# Reshaping a minibinder against a Bet v I family protein

A lone histidine sits on a loop at one side of this binding site, near a helix rich in glutamates and the edge of a β-sheet. The target is a Bet v I/Major latex protein domain-containing protein from Tetracentron sinense, and the binder was a 74-residue miniprotein. All structures and binding effects described here were predicted by computation, and none was measured.

Target sequence: MATISKIEIPIKTSADKFYGIFRHNISHLVDVLPDHYKGMEVVEGDGKTEGSVRHWNFHLGTPMVVKERIGAIDDENKSITFCVFEGDINTHYSTFNATMQVCTEGDGSLVKWSLEFEKTNEEVPHPEHFMELFEKITKEMDAHLLKA

Starting binder sequence: DDEAEELLAQVLFFVSRFAARNGGPNRRVEFFIFFFASPRRDGGFSYRFRAEIRVIDDDDGSEERITKEVETVP

Here is the predicted structure of the unmutated complex.
Amino acid sequence: MATISKIEIPIKTSADKFYGIFRHNISHLVDVLPDHYKGMEVVEGDGKTEGSVRHWNFHLGTPMVVKERIGAIDDENKSITFCVFEGDINTHYSTFNATMQVCTEGDGSLVKWSLEFEKTNEEVPHPEHFMELFEKITKEMDAHLLKA
Amino acid sequence: DDEAEELLAQVLFFVSRFAARNGGPNRRVEFFIFFFASPRRDGGFSYRFRAEIRVIDDDDGSEERITKEVETVP
Repeated sequence: MATISKIEIPIKTSADKFYGIFRHNISHLVDVLPDHYKGMEVVEGDGKTEGSVRHWNFHLGTPMVVKERIGAIDDENKSITFCVFEGDINTHYSTFNATMQVCTEGDGSLVKWSLEFEKTNEEVPHPEHFMELFEKITKEMDAHLLKA
Repeated sequence: DDEAEELLAQVLFFVSRFAARNGGPNRRVEFFIFFFASPRRDGGFSYRFRAEIRVIDDDDGSEERITKEVETVP
């Protein structure tokens, strides 16, 4: 059974500025959240367009290696999809596709994260810790960008 | 329905952990959970649970609103 888990988080940074980090400067995560993001390299493509593959050294509870492919990009609607297809996450989730969309809302923005996933077996826990990570990423990046 | 129960469990688990992280003596976490079921063309149902979460800071009256949702893929 494929499931979609979503969170929507209000932030103060403008939609263009916040989306721009994930769209054009994703390696900045290493600077903003060094406890989780340890390094990234582009292993296929240019690292910025649909189909590019990135390899991450990443920590969440334990160290992990993760490969993701950039999926759909919709710059007009400020939406980008990251498809995790190889590495430690995929031992637990056969499908793991995260989409971020940023919408202007009030004086700031609303950040929407959607995680489409399928578990490899019924013993796999819900991917709640990844949803908490998306919340943490969003809030910490917003705080960082407001100081700049 | 087992699908619906599983989705509800996911939402409740997130909300419980969120409340533990964000609640305190002067910070209240309030939430409402909404349930939606829609028939599909194949005769089954699509299920969706939405939690609307409010974090209220009693010291300055500020409020943060978070939405958490889980649904079956159609």

In the starting model, the binder's third strand ran along the target's first strand, making backbone hydrogen bonds to target Ala2, Ile4, Lys6 and Glu8. The binder's first helix reached the loop histidine, target His126, and faced target Glu128, Met131, Glu132 and Glu135. Each round made one or more substitutions in the running best, initially the starting binder, and was compared with it.

## The paired strand and the acidic helix

Round 1 made Arg65Pro, which was predicted to be harmless but no improvement, so it was not kept. On the binder's third strand, the arginine had only grazed target Glu8 and Pro10, and the proline still grazed Pro10. Binder Glu64 traded its salt bridge with target Lys139 for contact with Pro10, and binder Lys68 lost touch with target Ile7. Proline often disrupts strands, but this position, at the fringe of the pairing, apparently tolerated it.

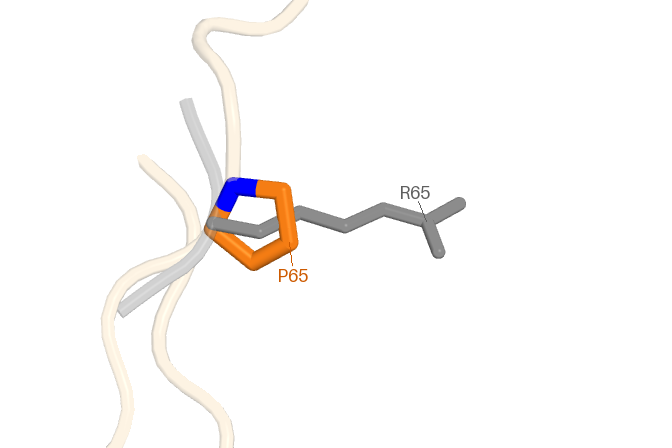
Arg65Pro, with no target residue near enough to draw; in the close-ups, old side chains are gray, new ones orange and target residues blue. Dashes in these pictures mark polar contacts in a single prediction; the text goes by what most predictions agree on, which may be fewer bonds.

Round 2 tried Arg21Glu, and the predicted effect was strongly negative. From the binder's helix, Arg21 had formed salt bridges with target Glu132 and Glu135. With glutamate there, the binder could no longer be placed reliably. The likely cause was charge reversal: a side chain that attracted the acidic patch gave way to one that would repel it.

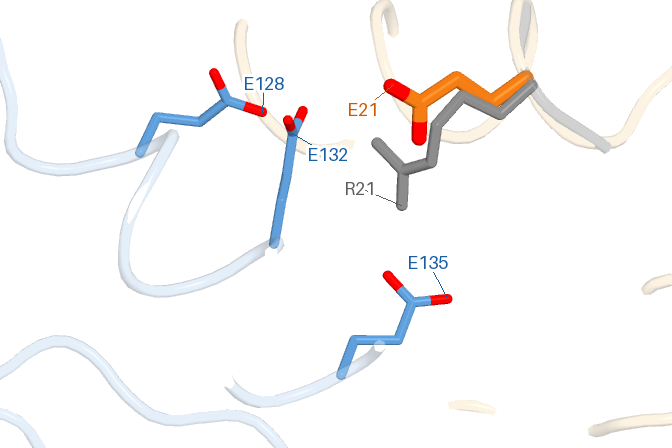
Arg21Glu, overlaid on the earlier pose, with target Glu128, Glu132 and Glu135.

In round 3, Phe18Leu/Arg65Gln/Glu71Ala was predicted to be very harmful, leaving no trustworthy model of the complex. Binder Phe18 had rested against target Glu135, while Glu71 had made a backbone hydrogen bond to target Ile4 and a salt bridge to target Lys6. Alanine can keep a backbone bond but not a salt bridge, and leucine offers less surface than phenylalanine. Either loss could have mattered, and a contribution from Gln65 could not be excluded.

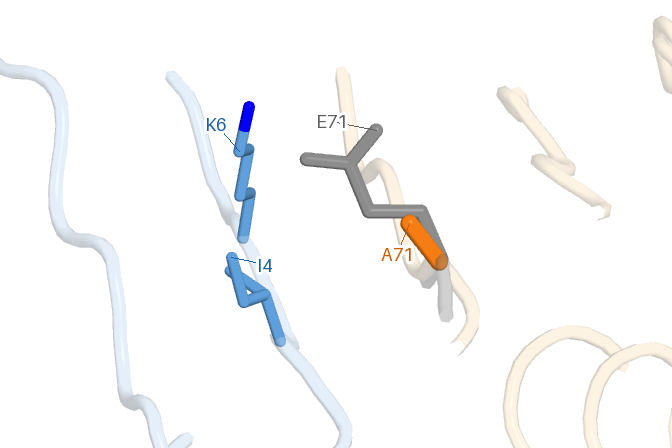
Glu71Ala, overlaid on the earlier pose, with target Ile4 and Lys6.

## The histidine loop and the neighbouring helix face

Round 4 introduced Glu6Asp, which was predicted to be helpful and became the running best. The binder's glutamate had simply leaned against target His126, whereas the aspartate formed a hydrogen bond with it. Shortening the side chain by one carbon probably put the carboxylate at a better distance from the ring. Elsewhere, binder Lys68 gained a salt bridge with target Glu128, which may also have contributed.

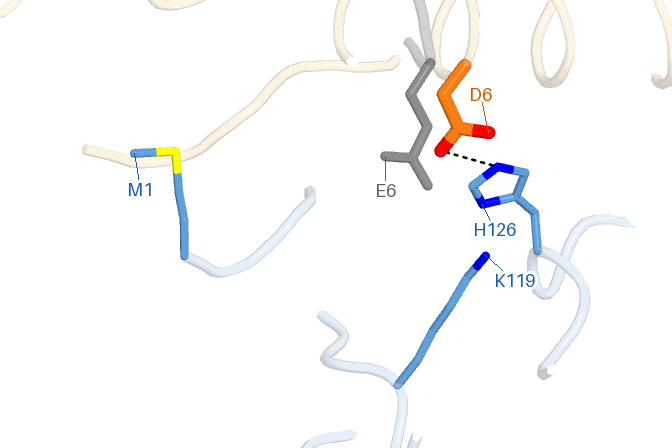
Glu6Asp with target Met1, Lys119 and His126.

For Asp6Lys/Gln10Ser/Phe14Gln, in round 5, the predicted effect was negative. Lys6 in the binder only brushed target His126, and Ser10 made its hydrogen bond to target Glu128, where Gln10 had bonded to His126. Phe14 had nestled among target Ile7, Met131 and Glu132, but the glutamine touched only Glu128. Binder Lys68 also left target Ser5 and Glu128 for Glu135. Losing both the histidine bonds and the hydrophobic packing plausibly explained the decline, though their shares could not be separated.

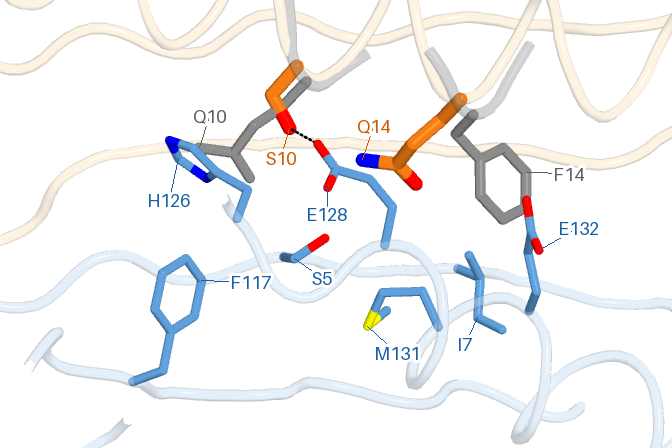
Phe14Gln and Gln10Ser with target residues including Ile7, His126, Glu128, Met131 and Glu132.

## Along the strand pairing

Round 6 combined Glu64Ser/Arg65Asn/Glu71Asp and was predicted to be severely harmful. The binder shifted on the target, none of the new residues held a consistent contact, and binder Val70 came away from target Ser5. Glu64 and Arg65 had been only marginally engaged, but Glu71 had bonded to target Ile4 and Lys6. Aspartate keeps the charge with less reach, which might have weakened that end of the pairing, although the shift obscured any single cause.

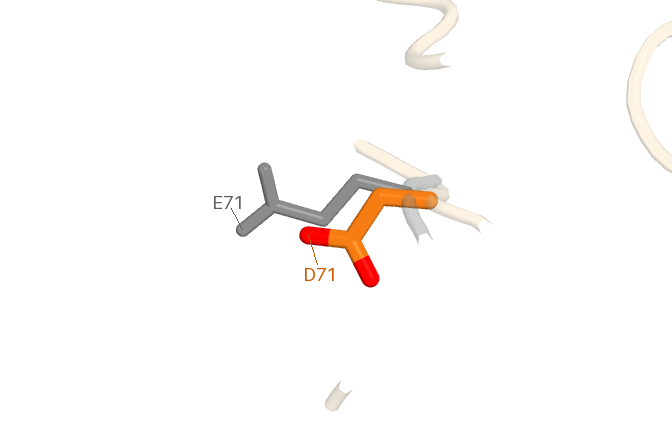
Glu71Asp, with the earlier binder overlaid on the new pose and no target residue near enough to draw.

## The binder's helix and its target partners

Round 7 brought Glu3Gln/Asp6Phe/Arg17Lys, with a large negative predicted effect and no dependable binding arrangement. Binder Glu3 had hardly reached target Met1, but Asp6 had bonded to target His126 and Arg17 had paired with target Glu132. A phenylalanine ring cannot replace the aspartate's hydrogen bond. Lysine keeps arginine's charge, yet lacks the broad guanidinium group that fits a carboxylate so well.

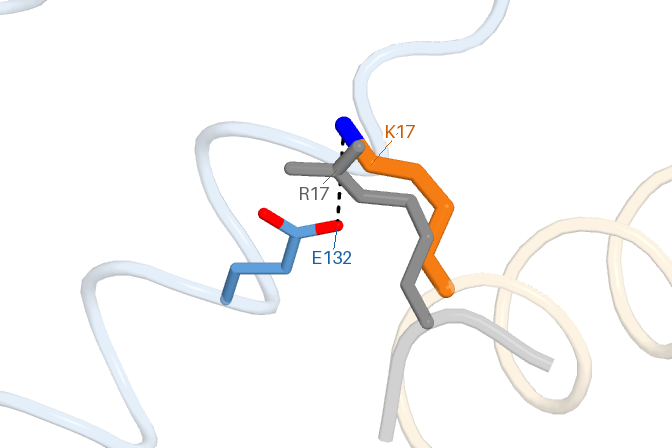
Arg17Lys with target Glu132.

Leu7Asn/Gln10Val/Phe18Arg, in round 8, was predicted to be very harmful, and the binder's position became uncertain. Its Leu7 had lightly touched target Thr3, Gln10 had lain against target His126 and Glu128, and Phe18 had covered target Glu135. Valine cannot make the glutamine's hydrogen bond to His126, and both valine and asparagine are less suited to helices than the residues they replaced. Placing an arginine near Glu135 did not rescue the combination.

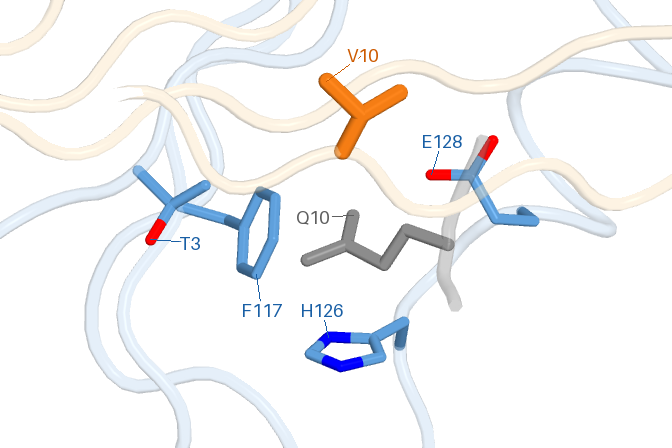
Gln10Val, overlaid on the earlier pose, with target Thr3, Phe117, His126 and Glu128.

Round 9 tested Arg17Asn/Phe18His/Glu71Tyr, and the predicted effect was again strongly negative, with no credible complex. The substitutions removed the charges that had paired binder Arg17 with target Glu132 and binder Glu71 with target Lys6. They also put a smaller, more polar ring at the position facing target Glu135. Both halves of the interface were probably weakened at once.

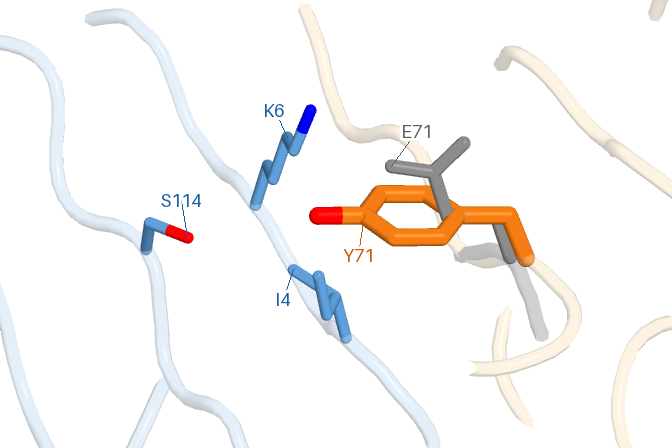
Glu71Tyr, overlaid on the earlier pose, with target Ile4, Lys6 and Ser114.

## Where helix and strand meet the target

In round 10, Gln10Thr/Glu64Trp/Lys68Trp was predicted to be harmful. The new residues did find partners: Thr10 touched target His126 and Glu128, Trp64 lay against target Lys139, and Trp68 met target Ile7 and Met131. Binder Ile66 also reached target Glu135. However, binder positions 6 and 10 lost their hydrogen bonds to His126, position 68 lost its bonds to target Ser5 and Glu128, and binder Glu69 and Glu71 lost their salt bridges to target Lys6. The added packing apparently did not repay these polar losses.

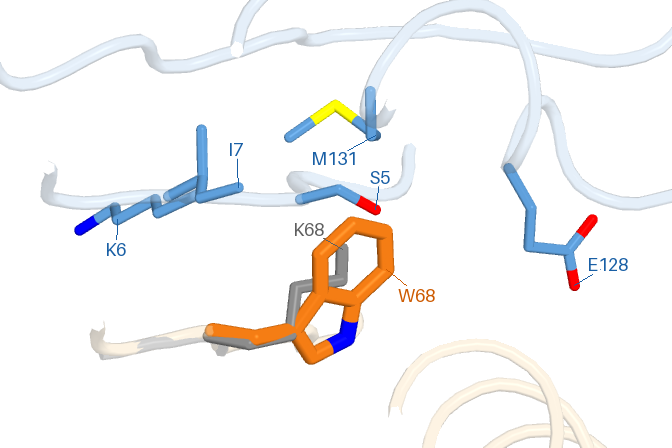
Lys68Trp with target Ser5, Lys6, Ile7, Glu128 and Met131.

A large negative effect was predicted for round 11's Glu3Trp/Asp6Tyr/Arg21Tyr, which yielded no reliable placement. Aromatic rings replaced the binder's glutamate near target Met1, its aspartate bonded to target His126 and its arginine bridging target Glu132 and Glu135. Tyrosine can form hydrogen bonds, but it has a very different reach from aspartate and cannot supply arginine's charge. As in round 2, losing Arg21 was a plausible cause, though here not the only one.

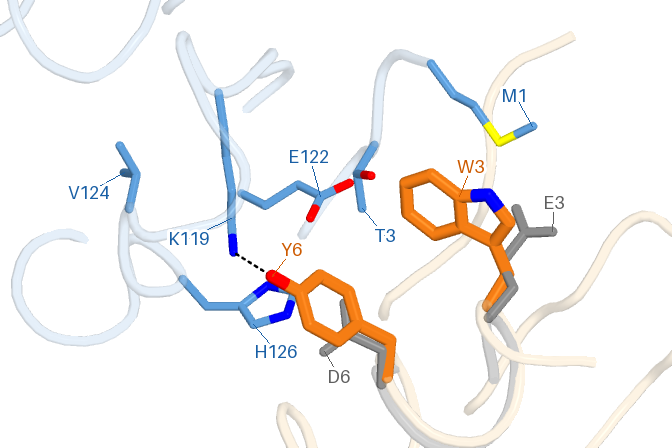
Asp6Tyr and Glu3Trp with target residues including Met1, Thr3, Lys119 and His126.

## The flanks of the binder's third strand

Round 12 made Ser62Ala/Ile66Leu/Thr72Gln. The predicted effect was positive, and all three substitutions entered the running best. Binder position 62 stayed clear of the target, and Gln72 touched target Met1 as the threonine had. Leu66 kept the isoleucine's contact with target Ile9 and also reached target Glu135. Leucine branches farther from the backbone, which may have helped it span the target's strand and helix, but it was never tested alone.

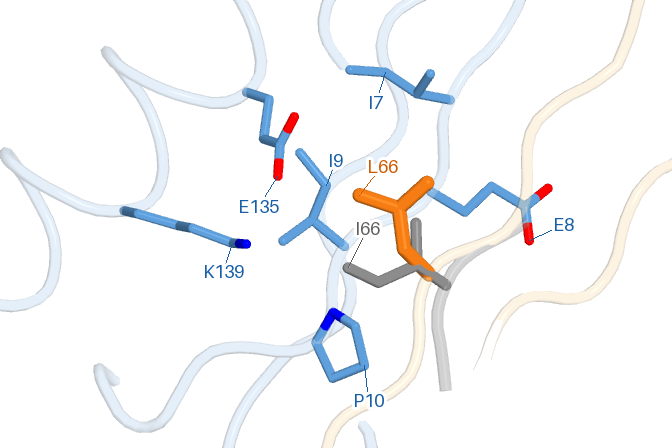
Ile66Leu with target residues including Ile9, Glu135 and Lys139.

Phe18His/Ser46Asn/Glu64Asp followed in round 13 and was predicted to be very harmful, leaving the binding mode unresolved. Binder Ser46, on the second strand, and Glu64 had no lasting target contacts by then. Only Phe18 had a partner, target Glu135, so its replacement was a natural suspect. An effect of Asn46 on the binder's own fold was also possible.

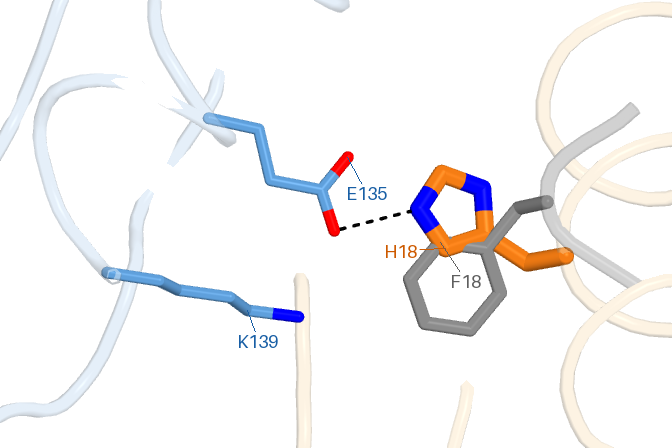
Phe18His with target Glu135 and Lys139.

Round 14 tried Glu63Val/Glu64Asp/Pro74Gln, which was predicted to be helpful and was carried forward as the running best. Asp64 formed a salt bridge with target Lys139, restoring a link that the starting binder's glutamate had made. Binder positions 63 and 74 stayed off the target, although valine's preference for strands may have helped indirectly. The gain could not be assigned to one substitution, but it suggested that Asp64 had not been the main problem in round 13.

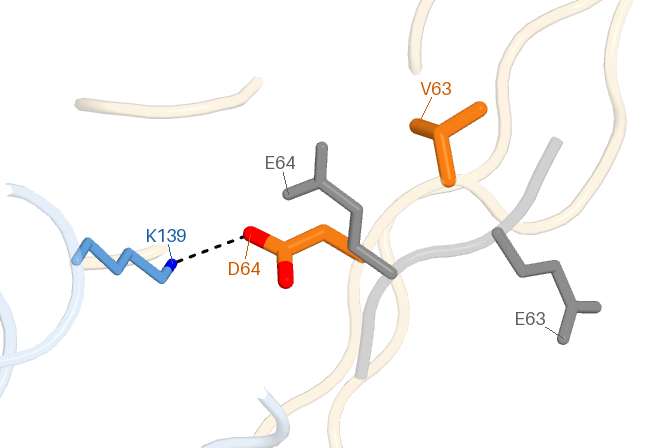
Glu64Asp and Glu63Val with target Lys139.

## The middle of the strand pairing

In round 15, the single substitution Lys68Leu had a negative predicted effect. The binder's lysine had hydrogen-bonded to target Ser5, lain along target Ile7 and paired with target Glu128. Leucine merely skimmed target Lys6, Ile7 and Met131. Nearby, binder Leu66, Thr67 and Glu71 lost side-chain contacts with target Ile9, Glu8 and Lys6, respectively. Together with Trp68 in round 10, this suggested that the position needed a charged tip as well as a hydrocarbon stem.

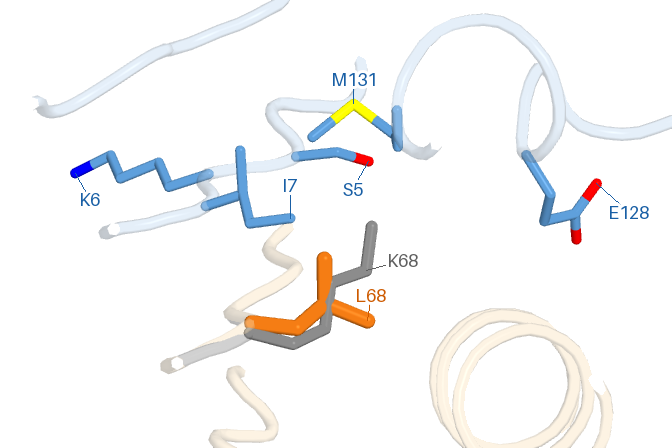
Lys68Leu with target Ser5, Lys6, Ile7, Glu128 and Met131.

Round 16, Gln10Arg/Glu69Asp/Gln74Tyr, was predicted to be severely harmful and gave no convincing complex. Binder Gln10 had bonded to target His126, Glu69 had paired through its backbone with target Lys6, and Gln74 had no regular partner. Arginine may have fitted poorly beside the histidine, and aspartate, a weak strand former, may have loosened the pairing. The contacts could not distinguish these explanations.

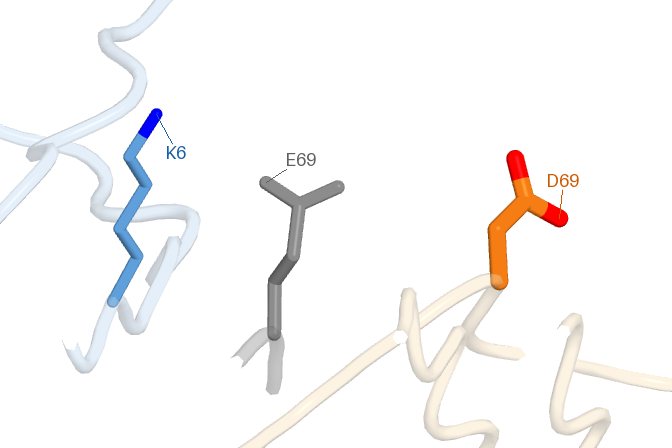
Glu69Asp, overlaid on the earlier pose, with target Lys6.

## The interface as a whole

The best design overall came from round 14 and carried Glu6Asp/Ser62Ala/Glu63Val/Glu64Asp/Ile66Leu/Thr72Gln/Pro74Gln. It was predicted to be far better than the starting binder, with a confidently modelled interface. That model also showed salt bridges from binder Arg50 to target Glu8 and from binder Arg65 to target Glu105.

Final binder sequence: DDEAEDLLAQVLFFVSRFAARNGGPNRRVEFFIFFFASPRRDGGFSYRFRAEIRVIDDDDGAVDRLTKEVEQVQ

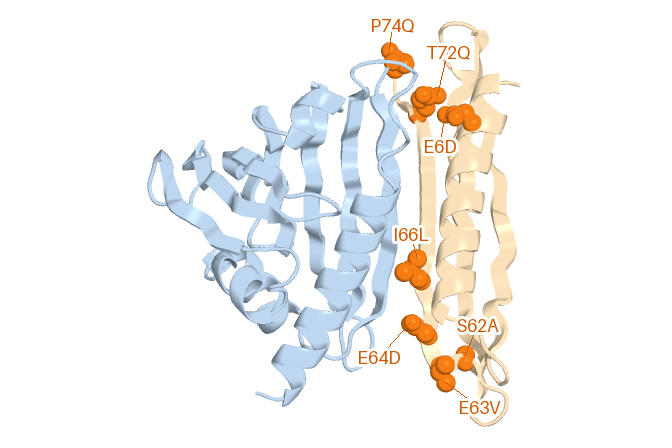
The final complex, with the target in pale blue, the binder in pale orange and the side chains that differ from the start as orange spheres.

The predictions favored a binder that paired with the target's first strand through the backbone of positions 67, 69, 71 and 73, while laying a helix across the histidine loop and acidic patch. The clearest evidence, from single substitutions, favored a short acid at binder position 6 for target His126, arginine at 21 for target Glu132 and Glu135, and lysine at 68 for target Ser5, Ile7 and Glu128.

Less directly, combined substitutions supported binder Gln10 beside target His126, Arg17 against Glu132, Glu71 against Lys6 and Asp64 against Lys139. They also favored hydrophobic side chains between those polar links: binder Phe14 on target Ile7 and Met131, Phe18 over Glu135, and Leu66 between Ile9 and Glu135. The predictions argued against an acid at binder position 21, against trading hydrogen bonds and salt bridges for hydrophobic bulk, and, more tentatively, against replacing Phe18 or Glu71.